Substitutions in a minibinder against a Bacillales ferritin-like protein

This site asks a binder to cover a few nonpolar side chains while accommodating the charged and polar groups around them. The target, a ferritin-like domain-containing protein from Bacillales, presents a mostly helical surface where isoleucine, methionine and valine lie among arginines, lysines, glutamines and acidic residues.

Target sequence: MDYGQYASTMPADMGMYGQDAMLRAIQESIADEQEDARFYDALAALAPTSLERQIIAKIRDDERKHAIMFRQMYVKSTGYQPPASNQVTENRPRSYLEGVEKAILGELMAFEKYRDLYLRISPMYKNLLFEIMTDEIKHAGYFNWIFTRNKR

Starting sequence of the 85-residue minibinder: QIFADYFLKEIKESKDLKSKVPIVKEWIDISEDEAKKIASAFDKAIKAVKSGKDSEEELLSILSVVSSIIGFNEDELYAIIDDLR

Modelled complex:
């Protein structure tokens, strides 16, 4: 039984997960977006051209915006800020091209994760999730182009 | 707009520049220096609205630093301006 007013509508409509599962997924997504923004900040510093640096910095800025959007969902659902995440990992690229390749794969995996969340999330958040998950595909496209132009 | 309603409410309800900085840092994982820039931009924009001395063009100019740090696009900045007025 869910004790939150929001949880009782979500589990019945969406099946397996209760309100708590949705909130955990949102909270994890905040942390994931923040980690990605930090990774892309470091990656931009390794870029060999001004153009690539600017593109990667814009992607970093998008990830910062996504974290705000997920945080908005959490506060709207609960009235409270989520607890701070303890799972901060130091995740820096080892080299530029290795980092770009990791970014391509990471963005595609994030798209699948957020599509899955989109299918289970409250209808009031679907427009926000649609923007977030389609941004991940846009980012994968940019990183793939960057990777291609840097192959010898 | 919808993604920022609670953030903007907290910013608007804060008393001064000093109190805006921790609100920004709570919502956005950025450096202290970046948070101060965002807080300063919002404080300046709010003061300009209260004084009646700013056009939409001037408010957009004040808030442009927000898009250089967080990736708000121009339409989102216009929505923020509408919310502040």
């Amino acid at each position: 039984m869910d004790y939150g007013q929001y949880a009782s509508t979500m589990p019945a409509d969406m099946g397996m997960y209760g309100q708590d599962a949705m909130l955990r997924a949102i909270q994890e997504s905040i942390a994931d977006e923040q980690e990605d923004a930090r990774f892309y900040d470091a990656l931009a510093a390794l870029a060999p051209t001004s153009l690539e640096r600017q593109i990667i910095a814009k992607i970093r800025d998008d990830e910062r915006k996504h974290a705000i959007m997920f945080r908005q969902m959490y506060v709207k659902s609960t009235g409270y800020q989520p607890p701070a995440s303890n799972q901060v990992t130091e995740n820096r690229p080892r080299s530029y091209l290795e980092g770009v390749e990791k970014a391509i794969l990471g963005e595609l995996m994030a798209f699948e994760k957020y599509r899955d969340l989109y299918l289970r999330i409250s209808p009031m958040y679907k427009n926000l999730l649609f923007e977030i998950m389609t941004d991940e595909i846009k980012h994968a496209g940019y990183f793939n182009w960057i990777f291609t132009r840097n192959k010898r | 707009q919808i993604f920022a309603d609670y953030f903007l409410k907290e910013i608007k309800e804060s008393k001064d520049l000093k109190s805006k900085v921790p609100i920004v840092k709570e919502w956005i994982d950025i450096s202290e220096d970046e948070a101060k820039k965002i807080a300063s931009a919002f404080d300046k924009a709010i003061k300009a609205v209260k004084s009646g001395k700013d056009s939409e063009e001037e408010l957009l100019s004040i808030l442009s630093v927000v898009s250089s740090i967080i990736g708000f696009n121009e339409d989102e900045l216009y929505a923020i301006i509408d919310d502040l007025r």

All structures and binding outcomes here are computational estimates, and none has been measured. Each variant is made from the best design so far, called the parent, and is compared with it.

1. The substitution p.Glu76Arg reverses a charge in binder helix 5, where the glutamate forms a salt bridge with target Lys65 but also lies near the like-charged target Glu131. The variant is predicted to bind far worse. It has no reliable placement on the target, so its contacts are unknown. A long, positive side chain beside Lys65 is a plausible source of repulsion.

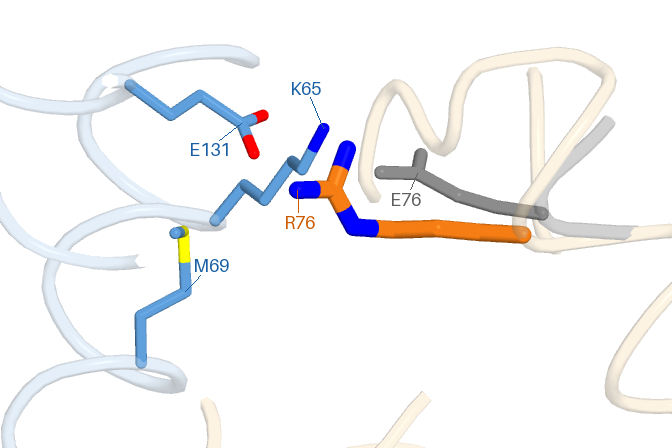
Close-up of p.Glu76Arg overlaid on the parent's pose, with the old side chain gray, the new one orange, and target Lys65, Met69 and Glu131 blue. In every panel, a dashed line is a polar contact in that particular model; the text counts only contacts that most of the models share.

2. In the loop after binder helix 2, p.Asp29Trp replaces an aspartate that rests against target Gln34 and pairs with target Arg38. This variant comes out far behind in the prediction. The tryptophan still touches Gln34, but the salt bridge is gone, suggesting that a large aromatic surface cannot stand in for the charge pair.

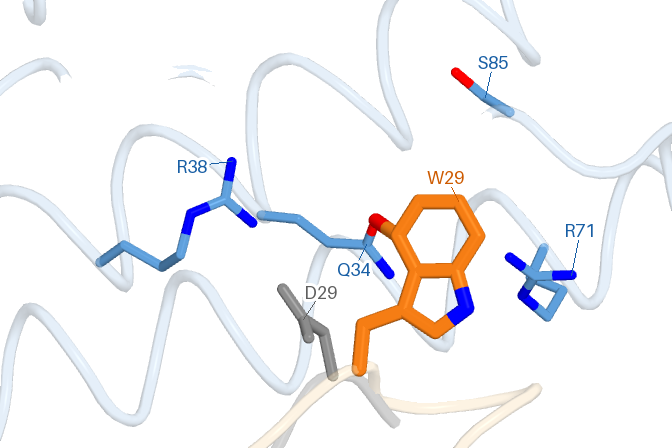
The p.Asp29Trp site with target Gln34, Arg38, Arg71 and Ser85.

3. Binder Glu34, in helix 3, makes a salt bridge with target Arg64, and p.Glu34Ile exchanges it for a branched hydrocarbon. The change is expected to hurt badly. No dependable complex emerges, but isoleucine cannot pair with a guanidinium group, and that loss is a likely cause.

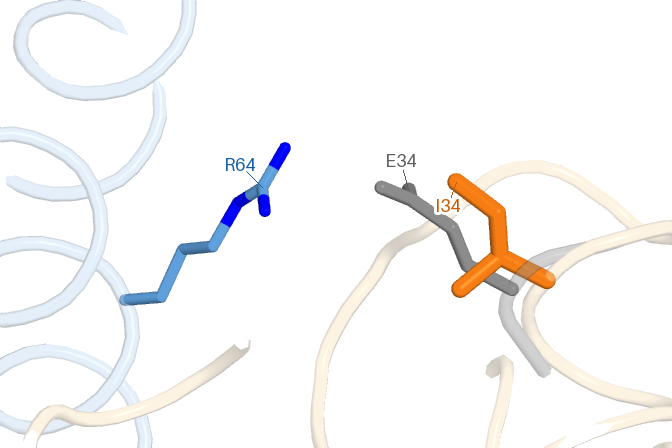
An overlay of p.Glu34Ile on the parent's pose, beside target Arg64.

4. With p.Asp29His, an imidazole replaces the binder loop carboxylate that meets target Gln34 and Arg38. Predicted binding is much worse, and the binder's position is uncertain. Histidine is polar and smaller than tryptophan, yet both lack a negative charge, which points to the Arg38 salt bridge as the feature that matters.

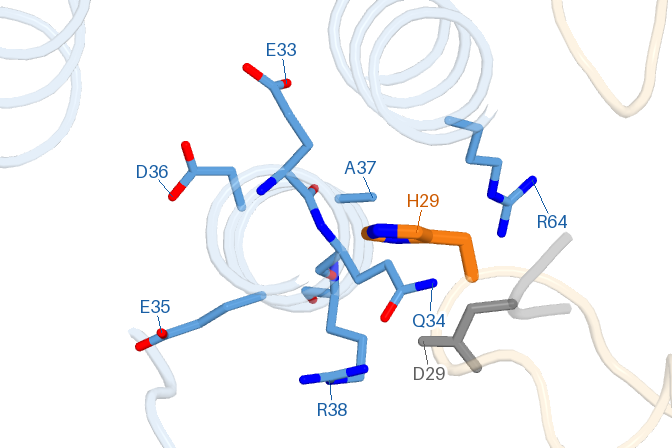
The p.Asp29His substitution on the parent's pose, near target Gln34, Ala37, Arg38 and Arg64.

5. This variant combines p.Ala4Glu, p.Asp29Gln and p.Glu76Pro. In the parent, Ala4 of the N-terminal loop grazes target Gln72, Asp29 meets target Gln34 and Arg38, and Glu76 pairs with target Lys65. The combination falls far behind in the prediction and yields no trustworthy contacts. Loss of the Arg38 pairing or a proline in helix 5 could be responsible, but the effects cannot be separated.

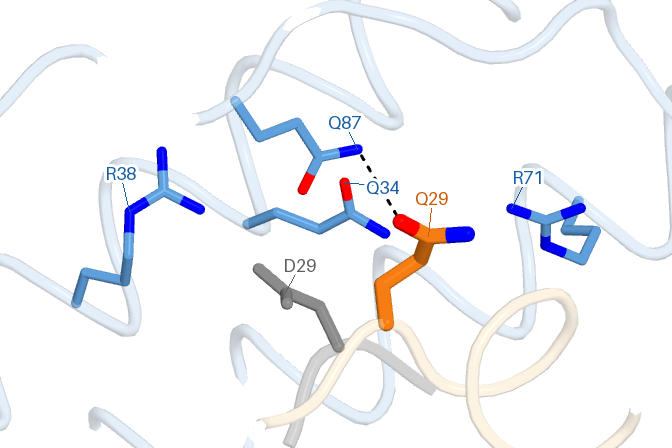
The p.Asp29Gln site with target Gln34, Arg38, Arg71 and Gln87.

6. In binder helix 2, p.Trp27Asn removes an indole that lies across target Arg71, Gln72 and Val75. The variant is predicted to bind much worse, with no well-defined bound arrangement. A short amide probably cannot cover the valine and the aliphatic parts of its neighbors as the broad ring does.

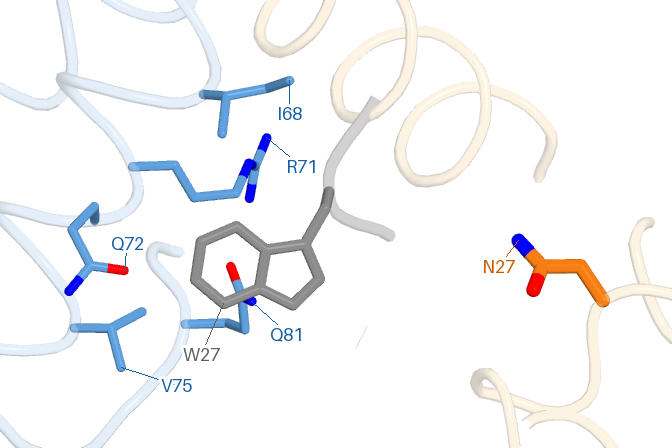
An overlay of p.Trp27Asn on the parent's pose, facing target Ile68, Arg71, Gln72, Val75 and Gln81.

7. Binder Gly71, in the loop after helix 4, sits just within reach of target Asp61, Asp62 and Lys65, and p.Gly71Arg gives it a long, positive side chain. The prediction puts this variant far behind and leaves its placement unresolved. Despite the nearby acids, there may be no room for arginine, or the loop may need a backbone conformation that favors glycine.

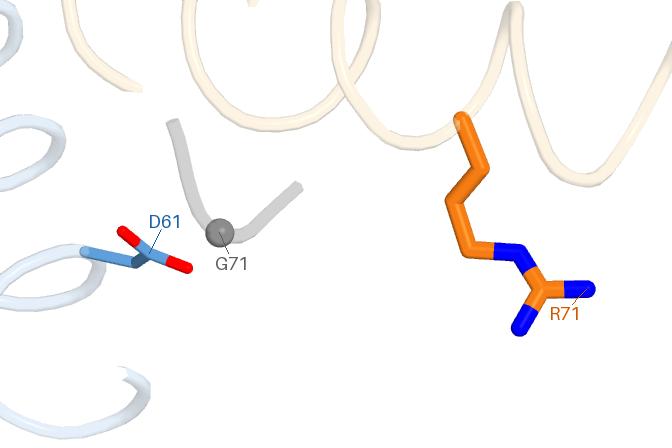
The p.Gly71Arg substitution on the parent's pose, next to target Asp61.

8. Here p.Phe3Ser, p.Tyr6Asp and p.Ile30Asp come together. Binder loop residues Phe3 and Ile30 touch target Met69 and Arg64, respectively. Tyr6, in binder helix 1, lies against target Gln72, Val75 and Lys76, with a backbone hydrogen bond to Gln72. The set is expected to hurt greatly, and no credible complex is found. Removing so much nonpolar surface is the likely cause, though no single substitution can be blamed.

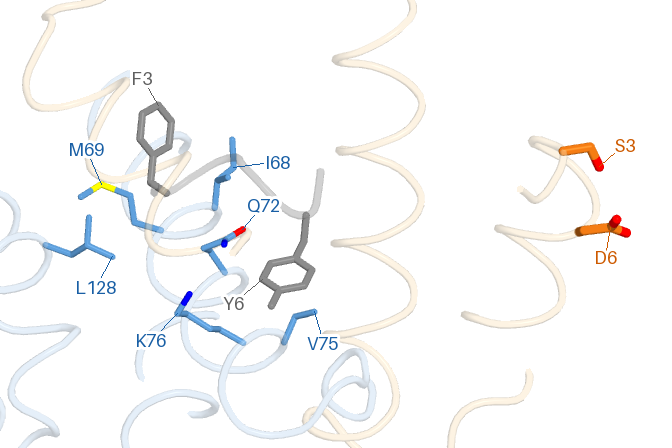
Both p.Tyr6Asp and p.Phe3Ser on the parent's pose, with target Met69, Gln72, Val75, Lys76 and Leu128.

9. On its own, p.Phe3Val shortens the binder side chain that leans on target Met69 while keeping it nonpolar. Binding is predicted to be far worse. The new contacts cannot be read with confidence, but hydrophobicity alone seems insufficient here, and the ring's reach or shape may be needed.

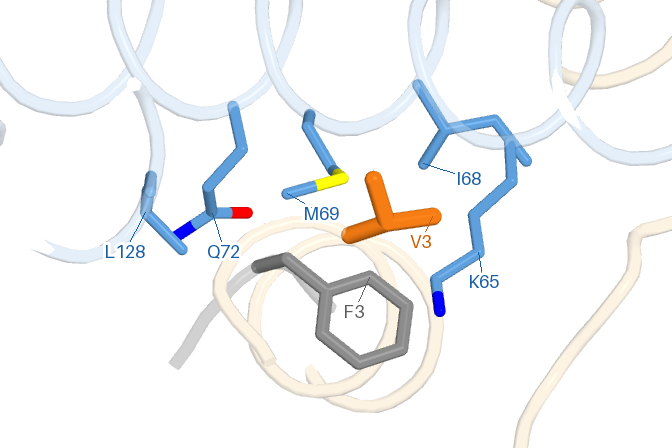
An overlay of p.Phe3Val on the parent's pose, among target Lys65, Ile68, Met69, Gln72 and Leu128.

10. The substitution p.Ile30Trp enlarges the binder loop residue that sits against target Arg64. It comes out far behind in the prediction, without a settled binding geometry. Tryptophan can stack on arginine, but this loop may lack the space to present so large a ring.

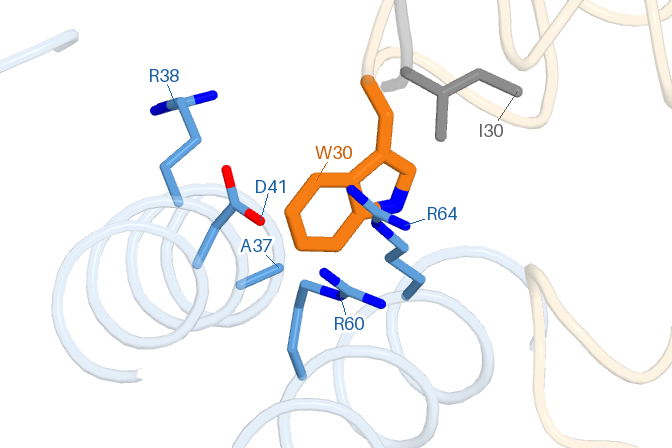
The p.Ile30Trp substitution on the parent's pose, near target Ala37, Arg38, Asp41, Arg60 and Arg64.

11. With p.Glu34Gln, the helix 3 partner of target Arg64 becomes an amide of nearly the same shape. The variant is predicted to bind far worse and cannot be placed reliably. Since glutamine and isoleucine both fare poorly, the negative charge is probably what binder position 34 contributes.

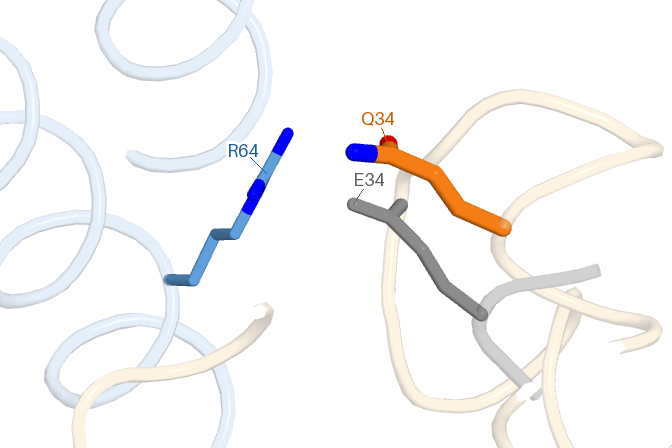
The p.Glu34Gln site with target Arg64.

12. This variant carries p.Ala4Leu, p.Glu34Arg and p.Glu76Thr, altering the light contact with target Gln72 and the salt bridges to target Arg64 and Lys65, respectively. The prediction leaves it far behind, with no clear interface. An arginine facing Arg64 could be repulsive, in line with the other results at binder position 34, but either accompanying substitution may also contribute.

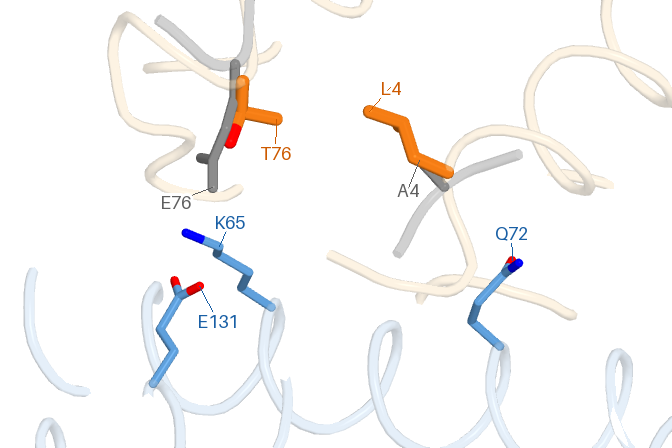
Both p.Glu76Thr and p.Ala4Leu on the parent's pose, with target Lys65, Gln72 and Glu131.

13. In binder helix 2, p.Glu26His replaces a residue that touches target Gln81 and has a backbone hydrogen bond to target Arg71. The substitution is expected to hurt severely, and the bound geometry is uncertain. The parent's contacts offer no clear explanation, although a rigid ring may fit less well than a flexible chain.

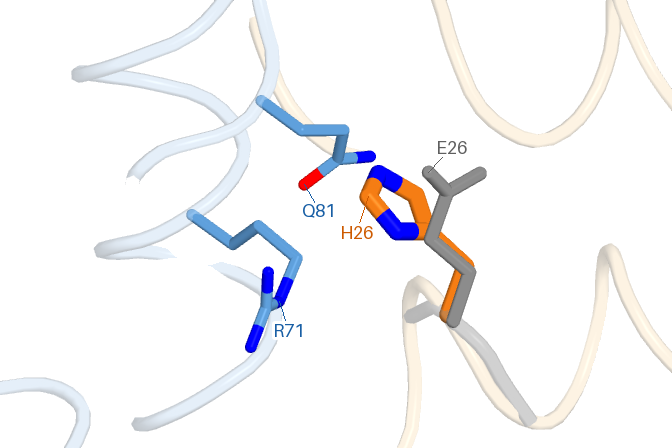
An overlay of p.Glu26His on the parent's pose, beside target Arg71 and Gln81.

14. Near the binder's N terminus, p.Ile2Asn puts an amide on a loop residue whose contact is a backbone hydrogen bond to target Gln72. The variant comes out ahead in the prediction and becomes the parent. Asn2 keeps the backbone bond, binder Asp5 gains a hydrogen bond to Gln72, and binder Ile70 loses its contact with target Arg64. The benefit may come from a small rearrangement of the terminus, since the new side chain makes no evident contact itself.

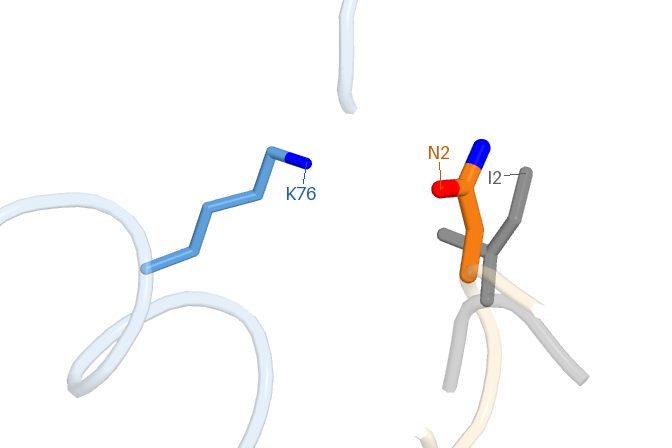
The p.Ile2Asn site with target Lys76.

15. The substitutions p.Asn2Ile, p.Trp27Asn and p.Glu76Asp are made together. They revert the residue whose backbone bonds to target Gln72, remove the ring over target Arg71, Gln72 and Val75, and shorten the acid paired with target Lys65. Predicted binding is far worse, with no dependable placement. The tryptophan substitution is very damaging alone in variant 6 and could suffice here, so little can be concluded about aspartate at binder position 76.

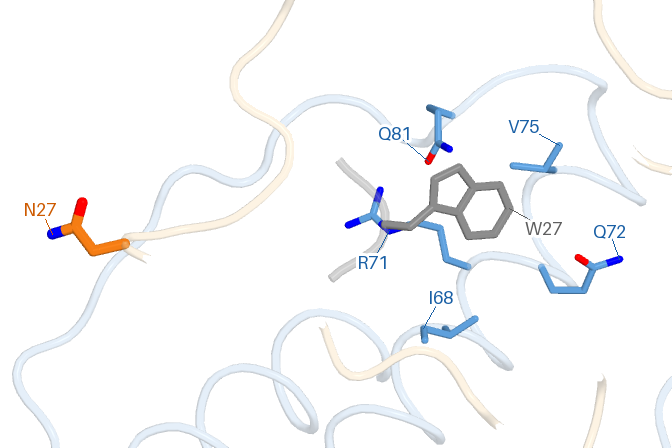
The p.Trp27Asn substitution on the parent's pose, with target Ile68, Arg71, Gln72, Val75 and Gln81.

16. With p.Glu76Asn, a neutral amide replaces the helix 5 glutamate that touches and pairs with target Lys65 while lying near target Glu131. The variant is predicted to bind better, and Asn76 is carried forward alongside Asn2. The salt bridge disappears, but binder Asn76 and Asn73 now hydrogen-bond to Glu131. Binder Phe3 regains contact with target Met69, and binder Phe72 reaches target Ile68. Exchanging repulsion from Glu131 for hydrogen bonding seems to outweigh the lost pair, and unlike arginine, asparagine brings no positive charge toward Lys65.

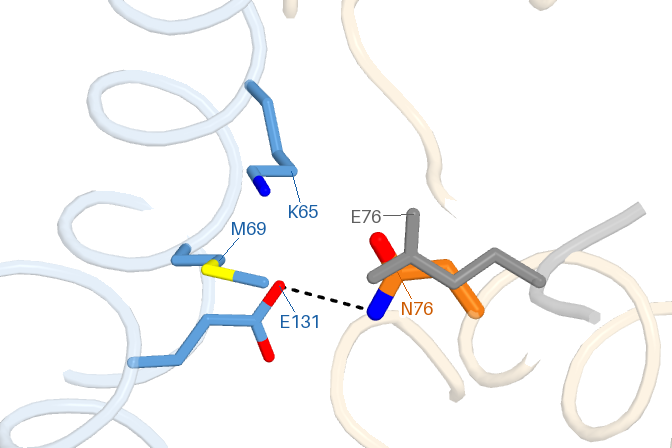
The p.Glu76Asn site with target Lys65, Met69 and Glu131.

17. This variant joins p.Tyr6Val, p.Glu26Gln and p.Ile28Val. In the parent, Tyr6 lies against target Gln72, Val75 and Lys76, Glu26 touches target Gln81, and loop residue Ile28 meets target Ile68. The combination comes out ahead in the prediction, and all three are kept. Val6 preserves the tyrosine's contacts, including its backbone hydrogen bond. Gln26 adds a hydrogen bond to Gln81 and restores the backbone bond to target Arg71, while Val28 touches target Arg64 as well as Ile68. Elsewhere, binder Asp5 gains a salt bridge with Lys76, binder Phe3 shifts from target Met69 to Leu128, and binder Phe72 leaves Ile68. Smaller side chains and added polar contacts may improve the fit, but no substitution can be credited alone.

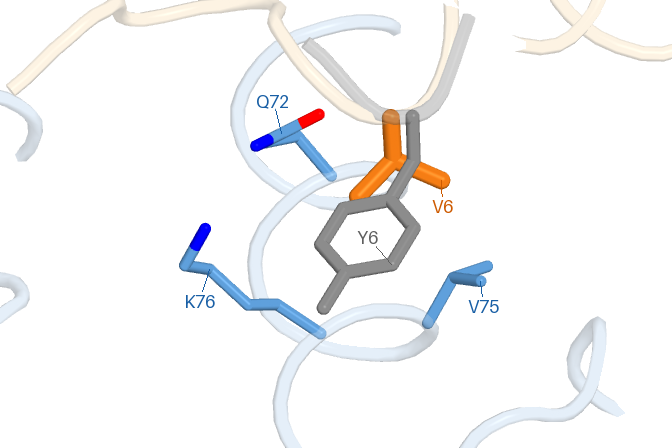
The p.Tyr6Val site with target Gln72, Val75 and Lys76.

18. In the binder's N-terminal loop, p.Ala4His enlarges a residue that only brushes target Gln72. The change is expected to hurt greatly, and the complex is no longer well defined. So slight a contact does not explain the loss, though the ring might disturb the neighboring binder residues that engage Gln72.

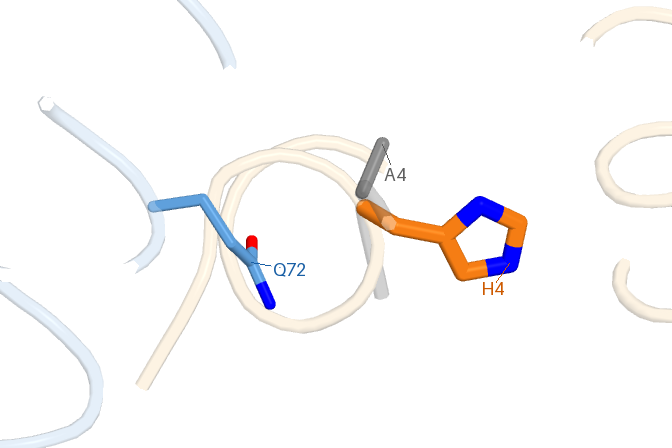
An overlay of p.Ala4His on the parent's pose, beside target Gln72.

The best design overall is variant 17, which carries p.Ile2Asn, p.Tyr6Val, p.Glu26Gln, p.Ile28Val and p.Glu76Asn. It is predicted to bind far better than the starting design, and its interface is modelled with confidence.

Final sequence: QNFADVFLKEIKESKDLKSKVPIVKQWVDISEDEAKKIASAFDKAIKAVKSGKDSEEELLSILSVVSSIIGFNEDNLYAIIDDLR

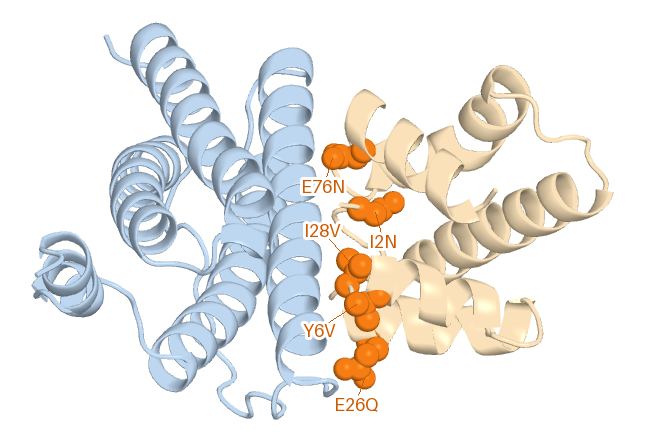
The whole final complex, with the target pale blue, the binder pale orange, and the side chains that differ from the start as orange spheres.

Against this target, the predictions favor acids facing the arginines at positions 38 and 64, supplied by binder Asp29 and Glu34, respectively. Where target Lys65 and Glu131 are both close, they prefer neutral asparagine at binder position 76, which joins binder Asn73 in bonding to Glu131. Further polar contacts come from binder Asp5, with target Gln72 and Lys76, and binder Gln26, with target Arg71 and Gln81.

For packing, the predictions favor aromatic rings at binder Trp27, over target Arg71, Gln72 and Val75, and at binder Phe3, near target Met69 or Leu128. Branched aliphatic residues suit binder positions 6, 28 and 30. The binder segment from Ile69 to Phe72 lies along target Arg64, Lys65 and Ile68, with binder Gly71 making backbone hydrogen bonds to target Asp61 and Lys65. On the binder, the predictions argue against neutralizing positions 29 or 34, shrinking the rings at 3 or 27, placing arginine at 76 or histidine at 26, and putting bulky side chains at 4, 30 or 71.